# Nanobody substitutions against a Streptosporangiales phospholipase

The target is a phospholipase from Streptosporangiales, possibly a single domain of it. The site is a largely nonpolar patch of strands and adjoining loops, with a few charged side chains.

Target sequence: MTEPATDASGPGTVVMELGPDVGALVLYTPADLDGAEIEISNDDHPGGQRTHSRVRPRHLPGATSYAAVYPGLPAGRYTIWRDRGTPAATVAVAGGRVTSCRWPE

Starting nanobody (VHH) sequence: QVQLVESGGGLVQAGGSLRLSCAASRYLRSNDAIAWFRRAPGKEREFVAAIVWGSGRTYYADSVKGRFTISRDHAKNTVSLQMNSLRPEDTAVYYCAIDEEGSEVFFNPFFDHWGQGTRVTVSA

In silico complex, binder last:
Amino acid sequence: MTEPATDASGPGTVVMELGPDVGALVLYTPADLDGAEIEISNDDHPGGQRTHSRVRPRHLPGATSYAAVYPGLPAGRYTIWRDRGTPAATVAVAGGRVTSCRWPE
Amino acid sequence: QVQLVESGGGLVQAGGSLRLSCAASRYLRSNDAIAWFRRAPGKEREFVAAIVWGSGRTYYADSVKGRFTISRDHAKNTVSLQMNSLRPEDTAVYYCAIDEEGSEVFFNPFFDHWGQGTRVTVSA
């Protein structure tokens, strides 16, 4: 299982309304994952319901990237799933911040 | 797919004012958040201001509070940014963007669609 490089509070933003115990995650992916539903789970609740988001193109001026976004995540360590039973990576989500990471290749 | 068109950019002296407008190609909905971001030469895009279409709640980056005002016009289906007391460091391309999911996370990847931008130049 790979731990990808991460950034807290990605470029050019004020993160509003997250609170000290809630963060958000941006998972950047290659284009070939466009449309994929990617699940994550909180490592403190590994049997709990997974949170999912669909990878979509993010048409920023001057560039297109592909990402799944997860707002409103309780702070903690998350497993990013390749499929129902296969972990792809883990990432720490900090409260009050947006964490960005890249899909492991 | 909604399209956004910015207008109102131009050249202005420091201390001056400009009003930017963002027109949407579809009727805006209660949960739509419309935001302005800007990109200065050599820098990353940064959040400027946002308004939630239904509630009218507004948000501002600290660097523009008290100088910029975001507003909505239901009749014209537009969002405007009144920029007063402009400074050279406000020089940037200004982009209108929409978050159709109402996440209230004012960060680039949470915004679904973007305009092409309007240039604002503030001369010393």

All structures and binding effects here are model predictions, not experimental findings.

Numbering is sequential along each chain rather than by an antibody scheme, and residues belong to the binder unless marked as the target's. At the start, CDR3 covers target strand residues V26, V69, Y70, P71 and V98, CDR2 meets target loop residues M16 and E17, and the framework rests against target L60 and P61. Each mutant is made from the best design so far and compared with it.

## Mutant 1

Is complex formation with the target favoured or disfavoured by Y59->E/P109->A?

Result: Neither; predicted formation is about the same, and the starting design stays. E59 gives up the tyrosine's packing on target M16 and E17 and sits near the latter's like charge. A109 keeps the proline's contacts with target V26 and R58, while F110 gains target A24. Losses and gains may offset each other.

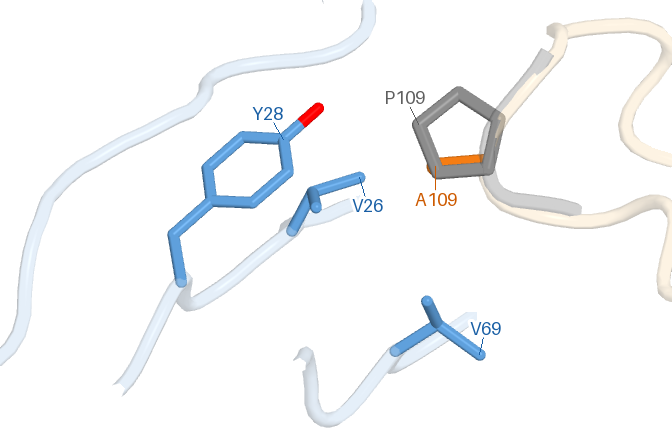
P109->A beside target V26, Y28 and V69, with the old side chain gray, the new one orange and target residues blue. These views use one predicted model apiece and draw its polar contacts as dashes; the description keeps to bonds found in a majority of the models.

## Mutant 2

Does F110->Y help or hurt?

Result: It hurts predicted binding. F110 lies against target V26, V69, Y70 and P71, whereas the mutant cannot be placed reliably. The only addition is a hydroxyl, which suggests that this nonpolar patch lacks the room or a hydrogen-bond partner for it.

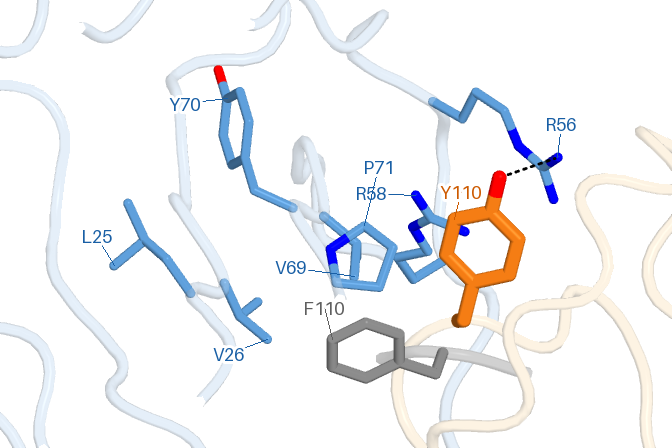
F110->Y among target V26, V69, Y70 and P71.

## Mutant 3

Relative to the best design so far, would Y59->I/F107->N be expected to raise or lower binding?

Result: Lower it, the prediction says. Y59 rests on target M16 and E17, and F107 on target T13, V26 and V98. Losing both rings may cost packing, but the mutant's pose is uncertain and neither substitution can be blamed alone.

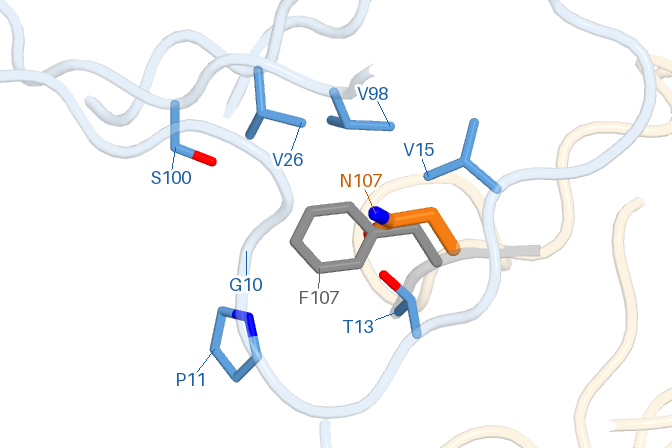
F107->N laid onto the earlier design's pose, near target T13, V26 and V98.

## Mutant 4

Would the V52->R/E104->G/F107->H mutant bind less well than the best design so far?

Result: No, it is predicted to bind better, and all three substitutions are carried forward. V52 has no steady contact, whereas R52 forms a salt bridge with target E17. G104 removes a negative charge near that same glutamate and makes a backbone-to-backbone hydrogen bond with it. H107 keeps target V98 and exchanges target T13 and V26 for V14. F106 also moves from target M16 to V15, pairing with its backbone. Better charge matching around target E17 is a plausible cause, although no substitution is isolated.

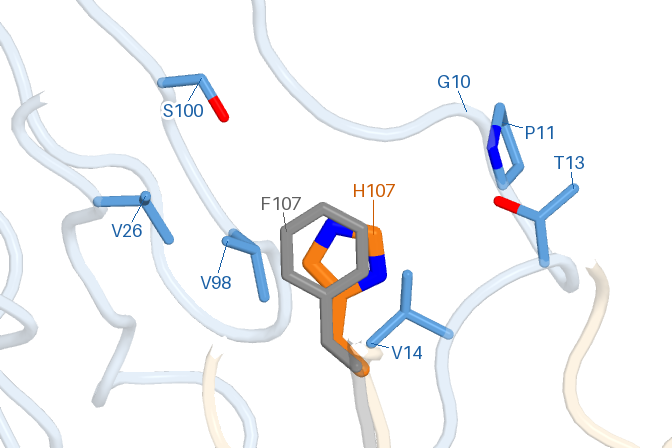
F107->H with target T13, V14, V26 and V98.

## Mutant 5

Is the R52->Y/F106->L mutant a weaker or stronger partner for the target?

Result: Far weaker, as modelled. Tyrosine cannot replace the salt bridge from R52 to target E17, and leucine removes the ring lying on target V15 and E17. Either loss could matter, and there is no dependable pose to tell them apart.

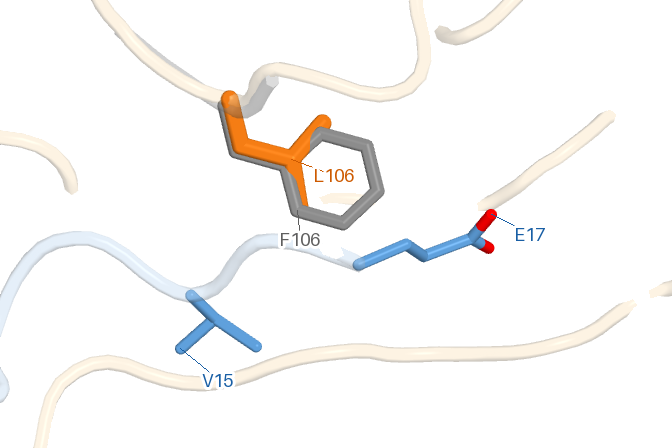
F106->L next to target V15 and E17.

## Mutant 6

Does G104->K/H107->Y/F110->Y favour or disfavour binding to the target?

Result: It strongly disfavours predicted binding, and the new contacts are uncertain. F110->Y is already unfavourable alone in mutant 2. Lysine may also disturb the backbone bond from G104 to target E17, and tyrosine may fit less easily than H107 against target V14 and V98.

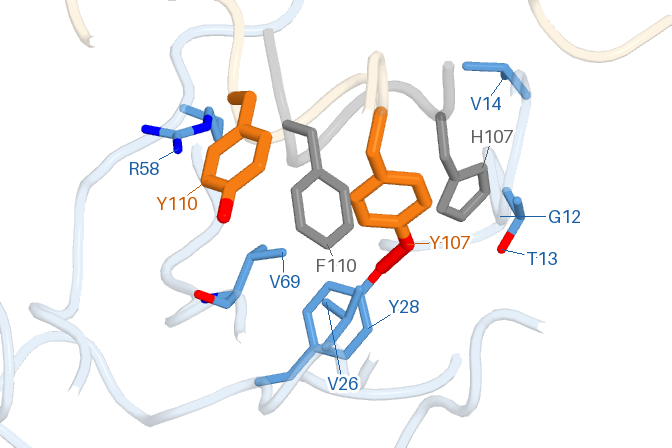
F110->Y and H107->Y with target V14, V26, Y28 and V69.

## Mutant 7

Is complex formation favoured or disfavoured by F106->Y/P109->A?

Result: Favoured in the prediction, and both substitutions are kept. Y106 retains the backbone bond to target V15 and the packing on target V15 and E17, and adds a hydrogen bond to the glutamate. A109 touches target V26 as proline does, while R45 loses its packing on target P61. The new hydrogen bond is the likeliest explanation, though A109 may contribute.

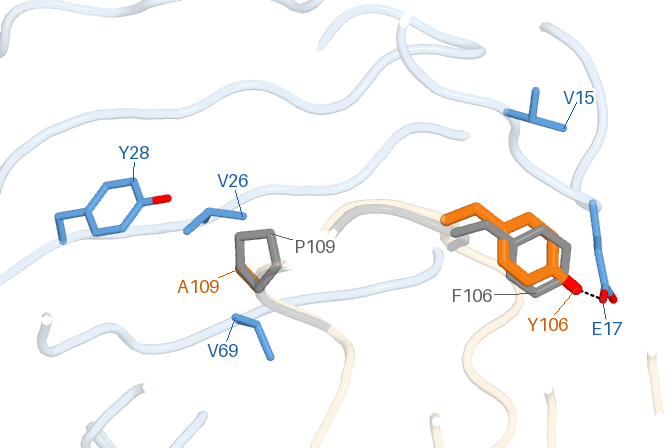
F106->Y and P109->A with target V15, E17 and V26.

## Mutant 8

Does N108->E help or hurt?

Result: It helps predicted binding, and E108 is carried forward. Both side chains lie against target L60, which framework R45 now also touches. The longer, charged glutamate might help position that arginine, but it forms no salt bridge with the target, and the contacts do not settle the cause.

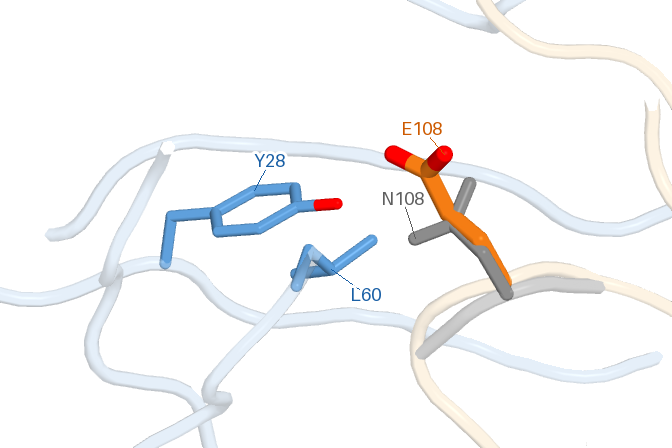
N108->E beside target Y28 and L60.

## Mutant 9

Would F110->I be expected to raise or lower binding relative to the best design so far?

Result: Lower it, and the expected drop is large. F110 spans target A24, V26, V69, Y70 and P71, while I110 reaches only target V69. Hydrophobicity alone seems insufficient: a compact, branched side chain cannot cover the same surface as a flat ring.

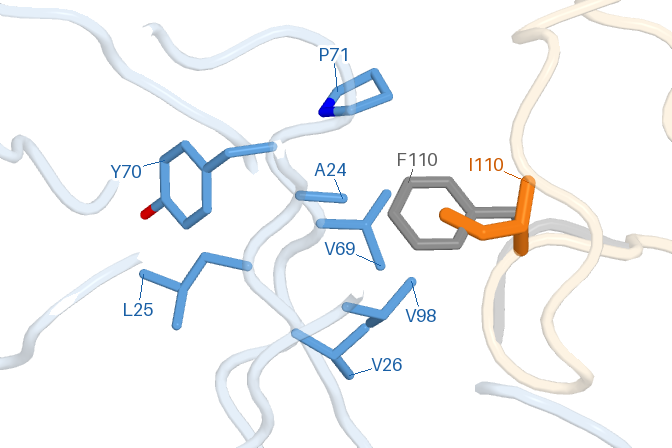
F110->I among target A24, V26, V69, Y70 and P71.

## Mutant 10

Would the E101->S mutant bind less well than the best design so far?

Result: No, it is predicted to bind about as well, and E101 stays. Neither side chain has a steady contact with the target, which probably explains why this CDR3 position can lose its charge with little effect.

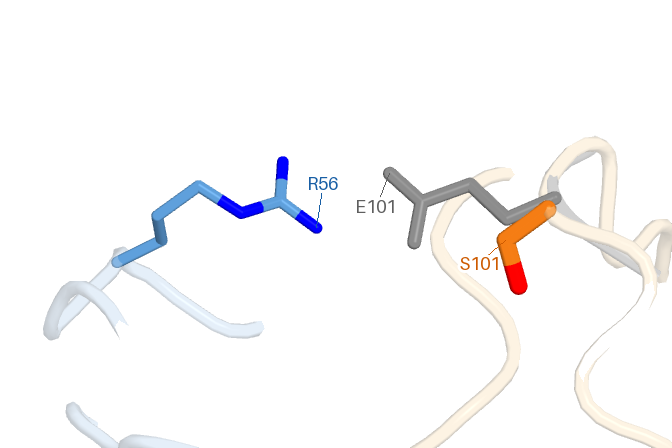
E101->S shown with target R56.

## Mutant 11

Is the H107->F mutant a weaker or stronger partner?

Result: Apparently neither, by prediction, so H107 stays. Phenylalanine keeps target V98 and trades target V14 for V26. Either ring seems adequate among these valines, suggesting that the gain in mutant 4 owes more to its other substitutions.

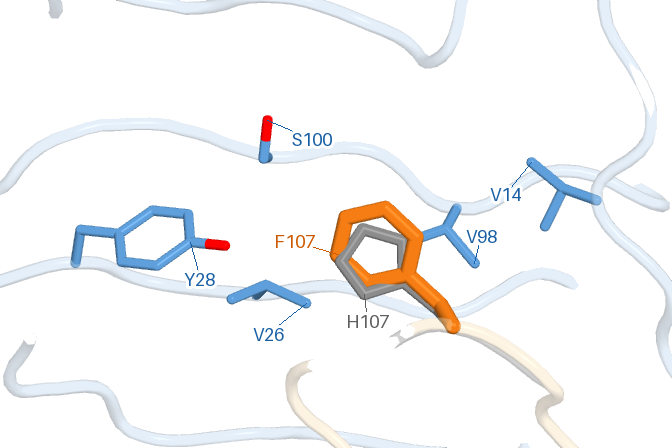
H107->F near target V14, V26 and V98.

## Mutant 12

Does Y59->F/H107->A/F110->H favour or disfavour binding?

Result: It heavily disfavours modelled binding, and no reliable pose emerges. F59 lacks the hydroxyl for the hydrogen bond that Y59 now makes to target E17. A107 removes the ring touching target V14 and V98, and H110 brings polarity to a position that covers a nonpolar patch. Any of these could contribute.

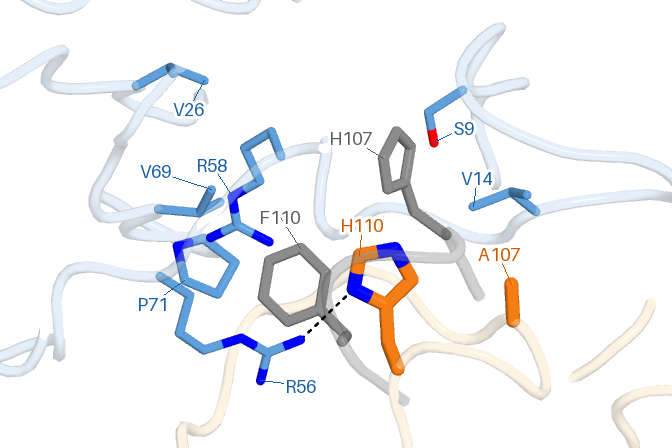
F110->H and H107->A with target V14, V26, V69 and P71.

## Mutant 13

Is complex formation favoured or disfavoured by Y59->R/D112->N?

Result: Disfavoured, as computed. R59 touches target M16 and E17 without forming a salt bridge, and the tyrosine's hydrogen bond is gone. N112 only grazes target R56, where D112 has no steady contact. The binder shifts, losing the backbone bonds from G104 to target E17 and from Y106 to target V15. That lost pairing may outweigh any added charge attraction.

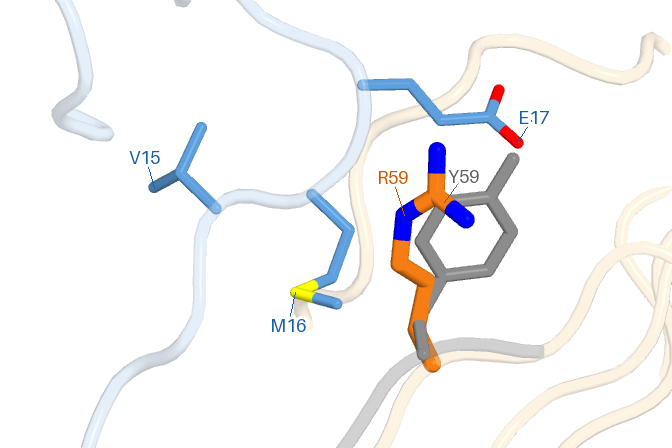
Y59->R beside target V15, M16 and E17.

## Mutant 14

Does Y59->H/E108->I help or hurt?

Result: It hurts predicted binding badly. H59 still touches and hydrogen-bonds to target E17 but no longer reaches target V15. I108 hardly meets target L60, against which E108 rests. Packing thins at both positions, though these modest changes do not fully explain so large a drop.

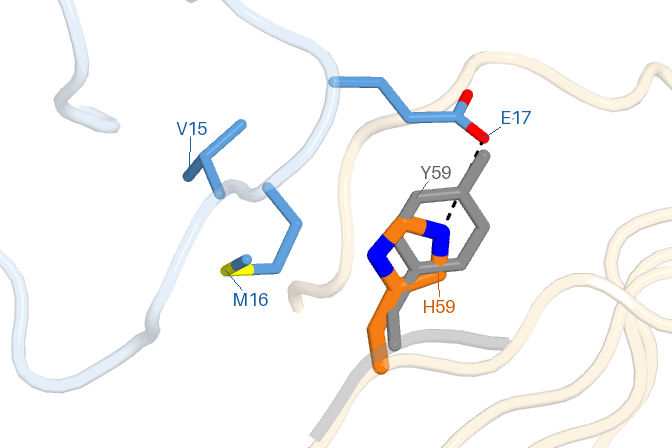
Y59->H beside target V15, M16 and E17.

## Mutant 15

Would R52->Q/Y106->L be expected to raise or lower binding?

Result: Lower it, according to the prediction. Q52 touches target T13 in place of the salt bridge to target E17. L106 lies on target M16, without the tyrosine's hydrogen bonds. The pose shifts, F47 leaves target V15, and Y59 loses its hydrogen bond to target E17. As in mutant 5, changing both positions appears to undo the network around that glutamate.

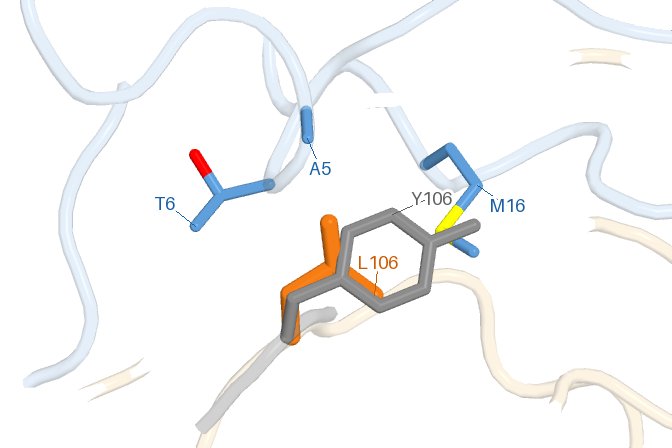
Y106->L near target A5, T6 and M16, with the old binder laid onto the new pose.

## Mutant 16

Would the V105->F mutant bind less well than the best design so far?

Result: Yes, far less well in the prediction. V105 fits against target M16, A24 and P71. Phenylalanine keeps these and adds target L18, G23, G72 and V98, while F110 exchanges target Y70 for V98. More contact need not mean a better fit: the larger ring may crowd the site and nudge F110 aside.

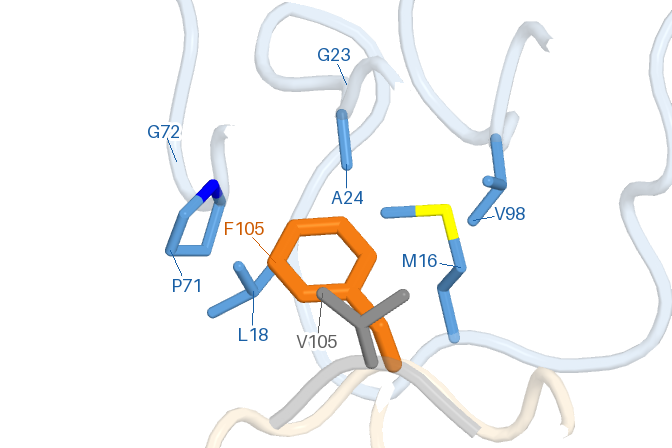
V105->F among target M16, L18, A24 and P71.

## Mutant 17

Is the G104->N/V105->Y/H107->Y mutant a weaker or stronger partner?

Result: Much weaker, as modelled. N104 only brushes target V15 and E17, losing the glycine's backbone bond. Y105 leaves target M16 and hydrogen-bonds to the backbone of target G72, while Y107 trades target V14 for T13 and V26. A109 gains a backbone hydrogen bond to target R58, but the R52 salt bridge and the Y106 backbone bond disappear. The combined bulk probably pries the binder away from target V15 and E17.

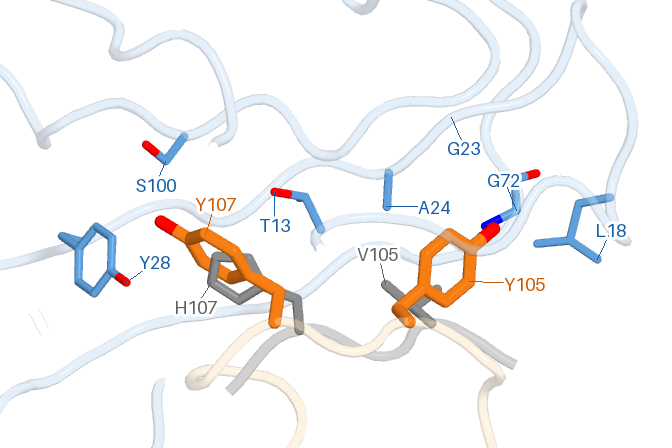
V105->Y and H107->Y with target T13, L18, A24 and G72.

## Mutant 18

Does Y106->W/E108->Y/A109->V favour or disfavour binding?

Result: It greatly disfavours predicted binding. W106 keeps the packing and backbone pairing but loses the hydrogen bond to target E17. Y108 still meets target L60, without the negative charge, and V109 extends beyond target V26 to Y28 and R58. Lost polar interactions or crowding may be responsible, but the contacts do not single out a cause.

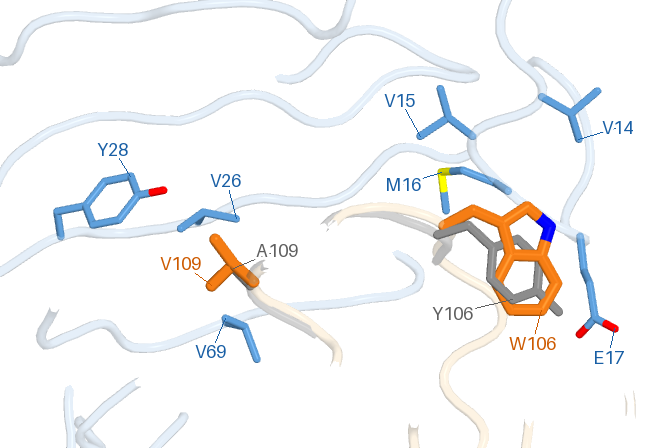
Y106->W and A109->V with target V15, E17, V26 and Y28.

## The best design and what the target wants

Mutant 8 is the best overall and is predicted to bind far better than the start. It carries V52->R/E104->G/F106->Y/F107->H/N108->E/P109->A, and its interface is modelled with confidence.

Final sequence: QVQLVESGGGLVQAGGSLRLSCAASRYLRSNDAIAWFRRAPGKEREFVAAIRWGSGRTYYADSVKGRFTISRDHAKNTVSLQMNSLRPEDTAVYYCAIDEEGSGVYHEAFFDHWGQGTRVTVSA

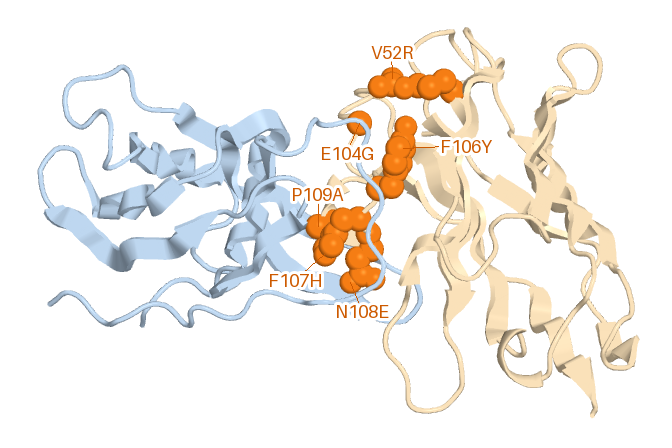
The whole final complex, with the target pale blue, the binder pale orange and side chains that differ from the start as orange spheres.

Around target V15 and E17, the predictions favour a network of polar contacts: a positive R52 for the salt bridge, tyrosines at 59 and 106 for packing and hydrogen bonds, and a small, uncharged G104 that pairs backbones with the target. These preferences come from combined substitutions, so their individual weights are uncertain.

On the nonpolar strands, single substitutions give clearer evidence for phenylalanine at 110 and a compact valine at 105. Position 107 accepts histidine or phenylalanine, and alanine suffices at 109. Beside target L60, glutamate is favoured over asparagine at 108, while framework R45, Y95 and W114 together cover target L60 and P61.

The predictions argue against adding a hydroxyl or removing the ring at 110, placing an aromatic side chain at 105, and making combinations that break the backbone pairing with target V15 and E17, even when they add contacts elsewhere.